# Side-chain swaps in a minibinder against a DUF1798 family protein

The target was a DUF1798 family protein from Bacillaceae.

Target sequence: MEKHKLKELTEQLYKYNNEAHETFLNHRETGEKGDFFLEVKPFADQIKIICDEWEPLAVKWALQEKPKNLHPMQICNTAENIQMVSIRAFFPESSLKRFISHIQSIDFILRRMLEELDRE

Starting binder sequence: SSLFELFFHPELDEAWEAYAAGDEGVSPELIEAYRARVRKILKLFHESMSEEEFKAAVEAYNAQ

Predicted complex (target, then binder):
């Protein structure tokens, strides 16, 4: 398994999760939703492309290296979660508490992975 | 009335949030249903070329 590629993809998802968080805060402040074609779809599609490559590599890595407290189920859930929040981020009607909870859950898994990938 | 409401499913989203927060009492059946719904909605989103097409697709899915 190529850990360098997995680390690169994980770092990209970490940055996109932060961008989704900033996007949500900005739209919440203005009260304006994101434009579906010009904003939401390009952002969400890019994250999907990364997740489609990342998820199988991350699951294989977790099965082979057995990092403590990182299970394949959590990785699959994170891939689904980041794709969903990347869309919800553009809609100010979303619950602040619920959105931040998802962002934090994603952030936790991605940081844990980066810590484990850096150990080697 | 908003696109957000098309994504949000009260029972399933609440179950997922409790599960993600560490509640071990959440039904595995509800978590699998949540994941299946998310995967389906994401597929419909990526296949759609407009907000109207996406809304119609999710409304059709929700009516099943």
């Amino acid at each position: 398994m190529e850990k360098h590629k997995l680390k690169e993809l994980t770092e990209q998802l970490y940055k996109y999760n932060n961008e989704a968080h900033e996007t949500f805060l900005n739209h919440r402040e203005t009260g304006e939703k994101g434009d579906f074609f010009l904003e939401v779809k390009p952002f969400a599609d890019q994250i999907k492309i990364i997740c489609d490559e990342w998820e199988p590599l991350a699951v294989k890595w977790a099965l082979q290296e057995k990092p403590k407290n990182l299970h394949p189920m959590q990785i699959c859930n994170t891939a689904e979660n980041i794709q969903m929040v990347s869309i919800r981020a553009f809609f100010p009607e979303s619950s602040l508490k619920r959105f931040i909870s998802h962002i934090q859950s994603i952030d936790f898994i991605l940081r844990r992975m980066l810590e484990e990938l850096d150990r080697e | 009335s908003s696109l957000f409401e098309l994504f949000f499913h009260p029972e399933l989203d609440e179950a997922w949030e409790a599960y993600a927060a560490g509640d071990e009492g959440v039904s595995p059946e509800l978590i699998e249903a949540y994941r299946a719904r998310v995967r389906k909605i994401l597929k419909l989103f990526h296949e759609s070329m407009s907000e109207e097409e996406f809304k119609a697709a999710v409304e059709a899915y929700n009516a099943q």

All structures and effects described here came from computation, and none was measured in an experiment.

## 1. L to Y at position 42

The first round swapped L to Y at position 42, in the binder's third helix, and the variant ranked worse than its parent, the starting design. Leucine had rested against target Q83. Tyrosine also reached target A44, K48 and I87 and hydrogen-bonded to the A44 backbone, but binder F8, W16 and R39 lost their packing against target R98, H102 and E80, respectively. The larger ring may have gained its local contacts by disturbing the fit elsewhere.

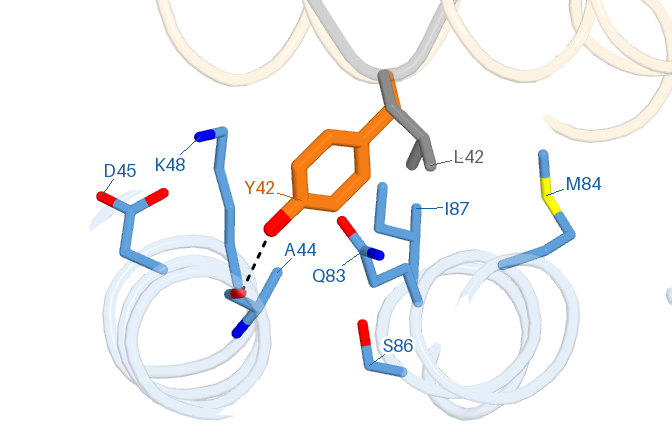
L to Y at position 42, with the old side chain in gray, the new one in orange and target residues, including A44, K48, Q83 and I87, in blue. Throughout, dashed lines are the polar contacts of just the one model drawn; the text follows the consensus of the predictions, so the two can differ.

## 2. F to Y at position 54

Swapping F to Y at position 54, in the fourth helix, gave a far poorer predicted binder. The parent's phenylalanine lay against F36 in a target loop. The variant could not be placed reliably, so its contacts were unknown, although a hydroxyl could be costly to bury in such a nonpolar contact.

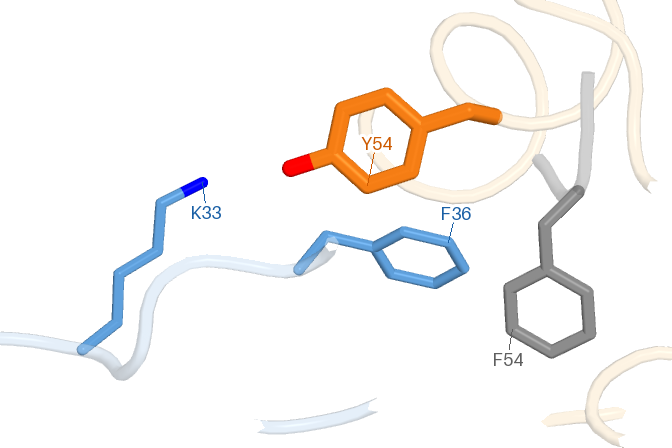
F to Y at position 54, overlaid on the parent's pose beside target K33 and F36.

## 3. E to D at position 51

With E to D at position 51, also in the fourth helix, the design was less likely to bind, by the model. Glutamate had formed a salt bridge with target K33 and packed against target F36. No dependable arrangement emerged for the variant. Aspartate keeps the charge but is one methylene shorter, which suggested that reach mattered here.

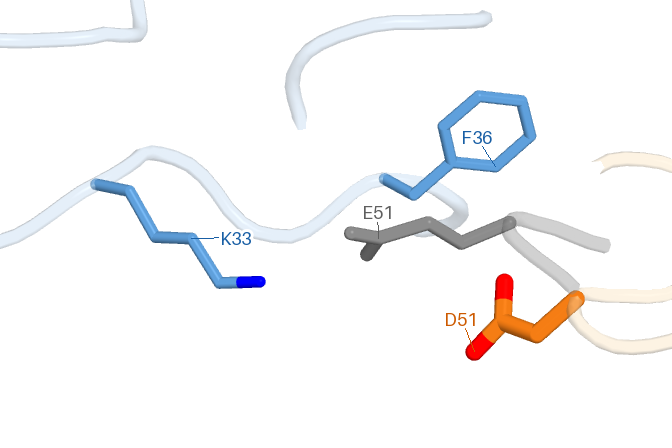
E to D at position 51, superimposed on the parent's pose with target K33 and F36.

## 4. L to W at position 42

The predicted effect of L to W at position 42 was negative. Tryptophan kept the contact with target Q83 and added I87, while binder W16 and Y19 gained packing against target E80 and N77, respectively. However, binder F8, W16 and R39 lost the same contacts as in the tyrosine variant. Both results suggested that a bulky aromatic here shifted the wider interface, and leucine stayed.

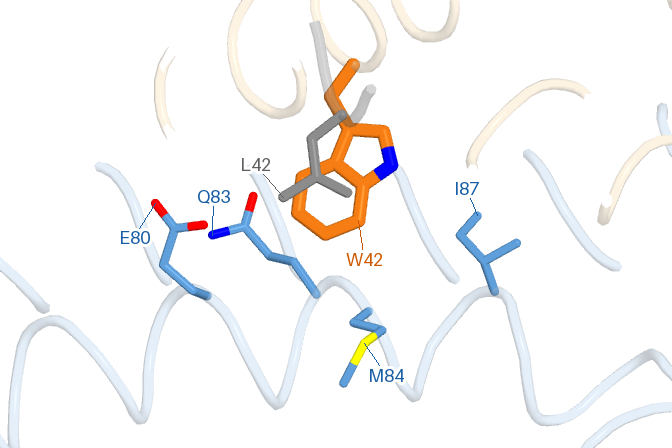
L to W at position 42 among target E80, Q83, M84 and I87.

## 5. R to F at position 35

Swapping R to F at position 35, in the third helix, produced a far better predicted binder. Arginine had packed against and hydrogen-bonded to target N77, and formed a salt bridge with target E80. Phenylalanine retained only the N77 packing. Elsewhere, binder Y34 gained a hydrogen bond to target H102, and binder W16 exchanged target N77 for S105.

A ring may have covered this helical surface at a lower cost than arginine, whose charge is hard to withdraw from water. The variant became the parent.

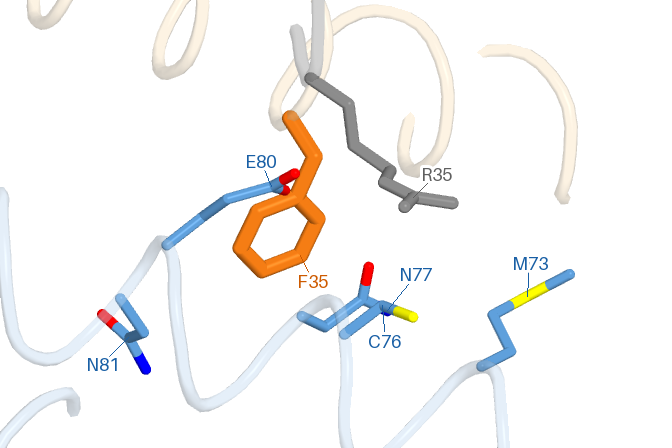
R to F at position 35, facing target M73, N77, E80 and N81.

## 6. Swaps at positions 46, 50 and 51

This round combined H to D at position 46, S to L at position 50 and E to K at position 51, and it ranked far worse. In the parent, H46 in the third helix leaned on target K48, the loop residue S50 grazed target F36 and F37, and E51 paired with target K33.

The variant's placement was uncertain. Repulsion was plausible, between the new lysine and target K33 or the new aspartate and target D45, but no single swap could be blamed. None was kept.

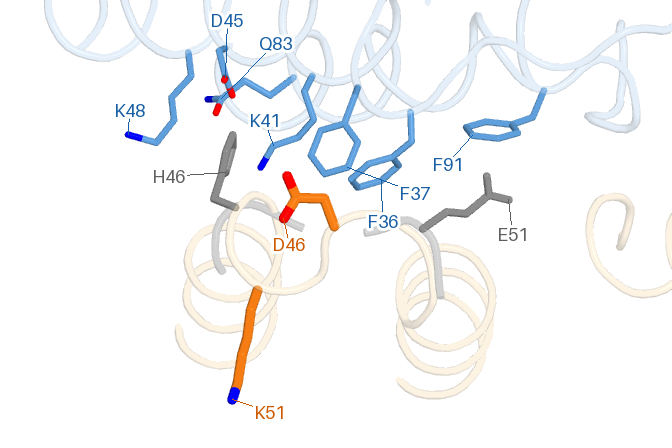
H to D at position 46 and E to K at position 51, laid onto the parent's pose near target F36, K41, D45 and K48.

## 7. F to G at position 4

By the model, F to G at position 4 made the design far more likely to bind. In the binder's first helix, phenylalanine had sat against target loop residues E93 and S94, whereas glycine made a backbone hydrogen bond to E93. Binder S2 also hydrogen-bonded to target E93, binder F7 reached target F91, and binder Y34 gained a hydrogen bond to target R88. Removing the ring probably let the helix settle closer to the loop. This design became the parent.

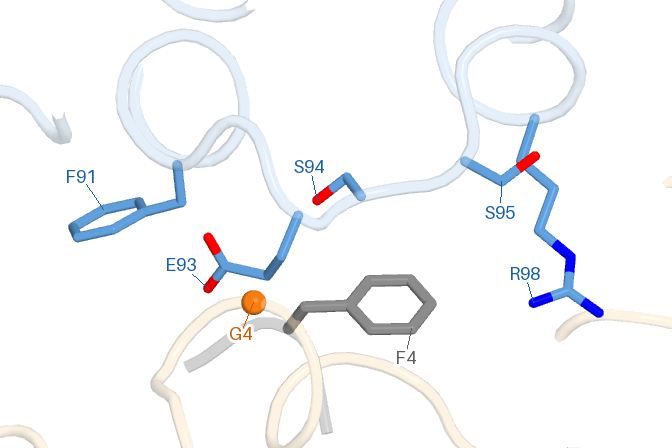
F to G at position 4 beside target F91, E93, S94 and S95.

## 8. Swaps at positions 45, 51 and 54

Together, F to D at position 45, E to Y at position 51 and F to V at position 54 were predicted to be very harmful. Binder F45, in the third helix, had nestled among target F36, V40, K41, A44 and I87. Binder E51 and F54 also met target F36, with E51 bridging to target K33.

The model settled on no trustworthy complex. A charge in a largely nonpolar patch, a lost salt bridge and a smaller side chain could each have contributed, and the parent was retained.

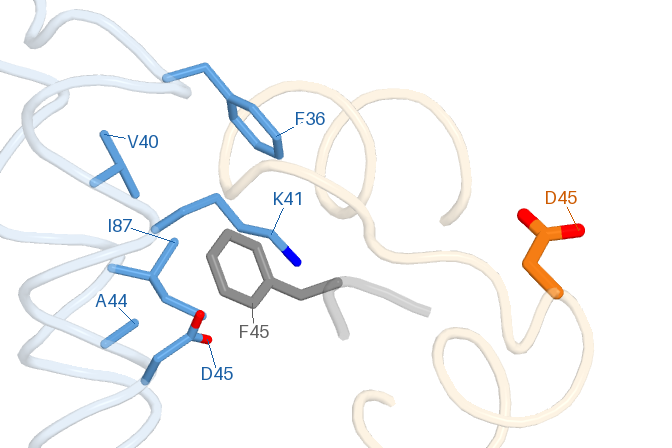
F to D at position 45, overlaid on the parent's pose among target F36, V40, K41, A44 and I87.

## 9. E to H at position 51

The design carrying E to H at position 51 ranked worse. Histidine still packed against target K33 and F36, reached F91, and hydrogen-bonded to the target backbone at G34 and F36. The K33 salt bridge disappeared, however, as did hydrogen bonds from binder S2 and G4 to target E93 and from binder Y34 to target R88. Taken with the aspartate result, this implied that both the charge and the length of glutamate mattered.

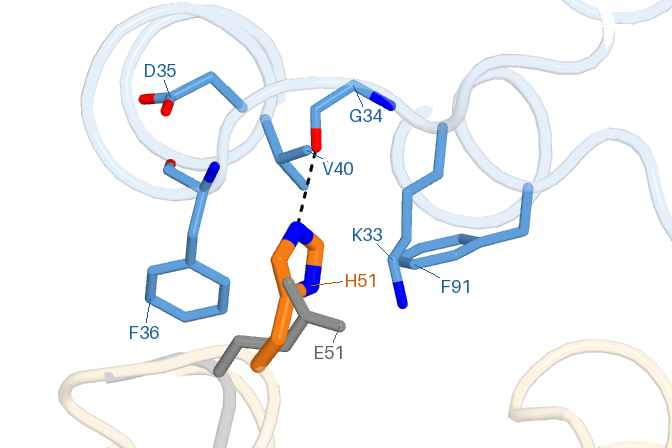
E to H at position 51 with target K33, G34, F36 and F91.

## 10. E to D at position 14

Swapping E to D at position 14, in the second helix, was predicted to be harmless, leaving the ranking about the same. Glutamate had no stable partner on the target, while aspartate formed a salt bridge with target R98. An exposed ion pair competes with water, which may explain why it added so little. The parent was unchanged.

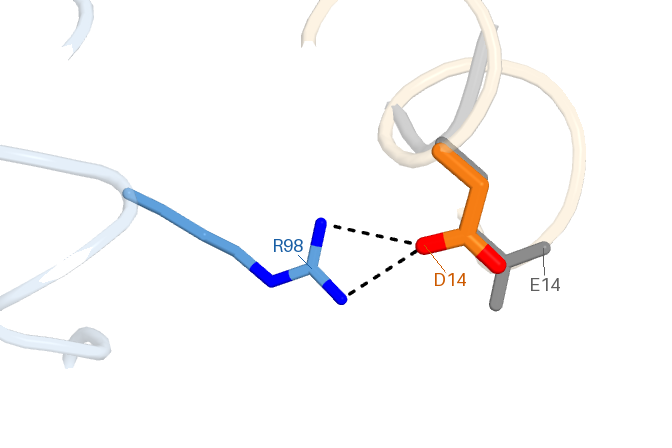
E to D at position 14 next to target R98.

## 11. I to K at position 41

A poorer predicted binder resulted from I to K at position 41, in the third helix. Isoleucine had packed against target M84, but lysine held no persistent contact. Binder D13 switched its salt bridge from target R88 to R98, and binder F7 and W16 lost target F91 and S101, respectively, although binder G4 gained a backbone hydrogen bond to target S94. The nonpolar methionine probably favored a hydrophobic neighbor, and isoleucine stayed.

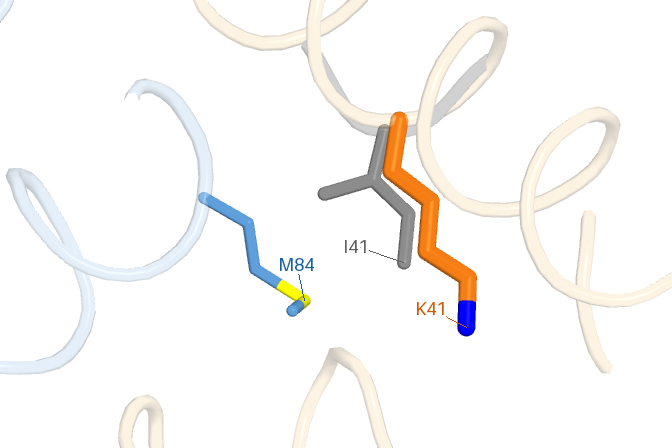
I to K at position 41 beside target M84.

## 12. Swaps at positions 7, 8 and 14

The combination of F to L at position 7, F to E at position 8 and E to D at position 14 ranked better. In the first helix, binder F7 had touched target M84, I87, R88 and F91. Leucine kept M84 and R88 and added a backbone hydrogen bond to R88. In the following loop, binder F8 had lain against target R98, whereas glutamate formed a salt bridge with it, packed against target S94 and S95, and hydrogen-bonded to the S95 backbone. Binder D14 also paired with target R98, while binder S2 and G4 lost their hydrogen bonds to target E93.

Acidic groups plausibly suited the surroundings of this arginine. Since the swap at position 14 had been neutral alone, the gain probably involved position 7, position 8 or the combination. All three swaps passed into the new parent.

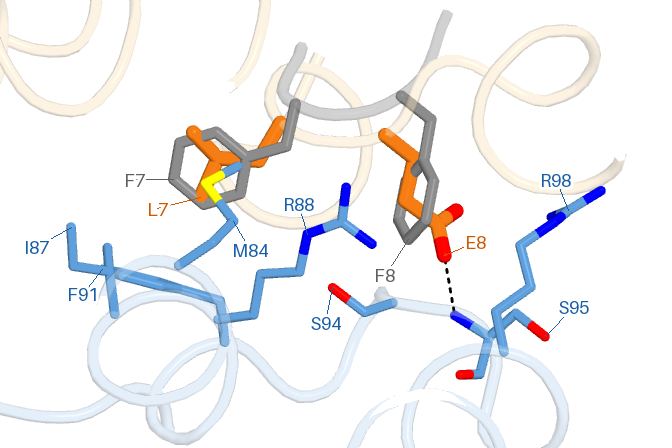
F to L at position 7 and F to E at position 8, with target M84, R88, S94, S95 and R98.

## 13. L to A at position 3

Changing L to A at position 3, in the first helix, had a negative predicted effect. Both residues touched target F91, but alanine presumably covered less of the ring. Binder K55 also came close to the like-charged target K33. New contacts from binder E17 to target R98 and from binder F54 to target I87 apparently did not compensate, and leucine was retained.

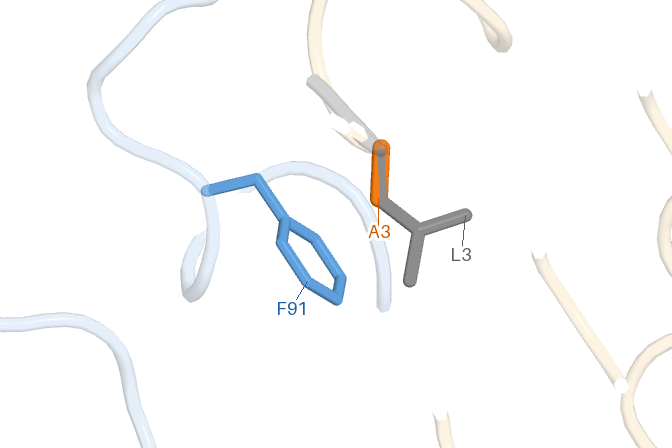
L to A at position 3 against target F91.

## 14. G to S at position 4

After G to S at position 4, the design was less likely to bind, by the model. Glycine had made a backbone hydrogen bond to target S94. Serine hydrogen-bonded to target F91 and S94 and packed against E93, but binder S2, L7 and E8 lost packing against target E93, R88 and S94, respectively. Glycine had now outranked both phenylalanine and serine, suggesting that even a small side chain hindered the fit of its neighbors.

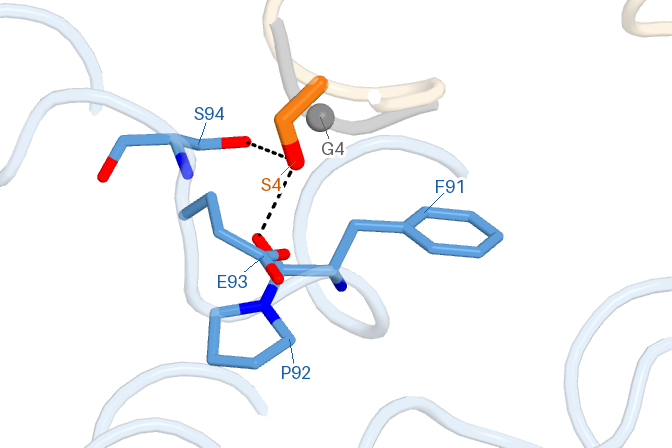
G to S at position 4 alongside target F91, P92, E93 and S94.

## 15. S to T at position 50

The predicted effect of S to T at position 50 was essentially neutral. From its loop, serine had only brushed target F36 and F37, and threonine made similarly faint contact with F36. Binder E17 gained packing against target H102 without evident benefit. A conservative swap at the rim probably had little to alter, and it was not carried forward.

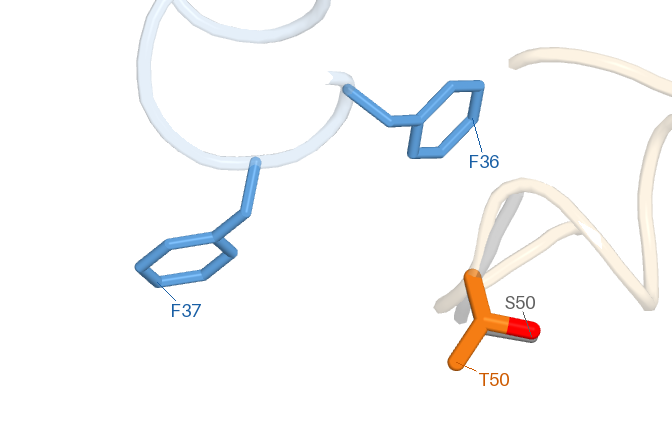
S to T at position 50 near target F36 and F37.

## 16. Swaps at positions 5, 17 and 48

Combining E to Q at position 5, E to D at position 17 and S to L at position 48 was predicted to be harmful. Position 5, in the first helix, skimmed target E93 both before and after. Position 17, in the second helix, traded packing against target S101 for a salt bridge with R98. Loop position 48 went from a glancing contact with target K41 to a backbone hydrogen bond.

Other polar contacts formed, but binder S2, L7 and E8 lost the same packing as in round 14. That loss may have outweighed the gains, though it could not be traced to one swap.

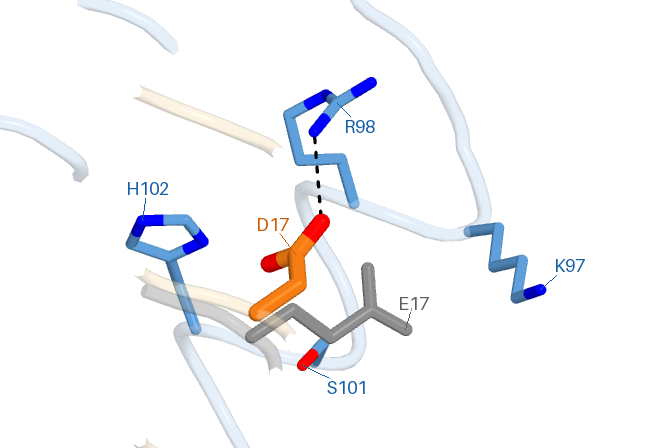
E to D at position 17 with target K97, R98, S101 and H102.

## The resulting design and the target's preferences

The best design was the one from round 12, which ranked far better than the start and had a confidently predicted interface. It carried F to G at position 4, F to L at position 7, F to E at position 8, E to D at position 14 and R to F at position 35.

Final binder sequence: SSLGELLEHPELDDAWEAYAAGDEGVSPELIEAYFARVRKILKLFHESMSEEEFKAAVEAYNAQ

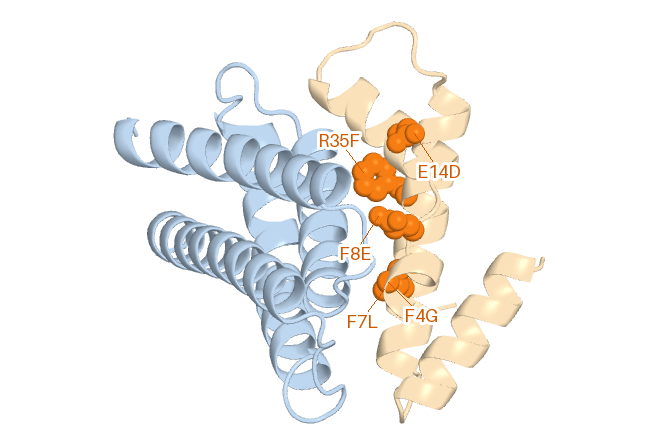
The whole final complex, with the target in pale blue, the binder in pale orange and the side chains that differ from the start as orange spheres.

The predictions favored a largely nonpolar face against the target's helices. Binder F35 covered target N77, E80 and N81, while binder W16 and Y34 met target N81 and H102. The aliphatic binder residues L7, V38 and I41 gathered around target M84, and binder L42 lay against target Q83. Binder F45 and F54 supplied aromatic contacts to target F36, and binder L3 covered target F91.

Around this face, the favored design matched the target's charges: binder E51 with target K33, binder D13 with target R88, binder E8 and D14 with target R98, and binder R39 with target E80. Single swaps supported the glutamate at position 51 most clearly. Beside target E93 and S94, the model preferred glycine at position 4.

The predictions argued against large aromatics at binder position 42, lysine at 41, tyrosine at 54, alanine at 3, and shortening or neutralizing the side chain at 51. Added hydrogen bonds and salt bridges were a poor guide on their own, since several variants gained them, lost packing elsewhere and ranked worse.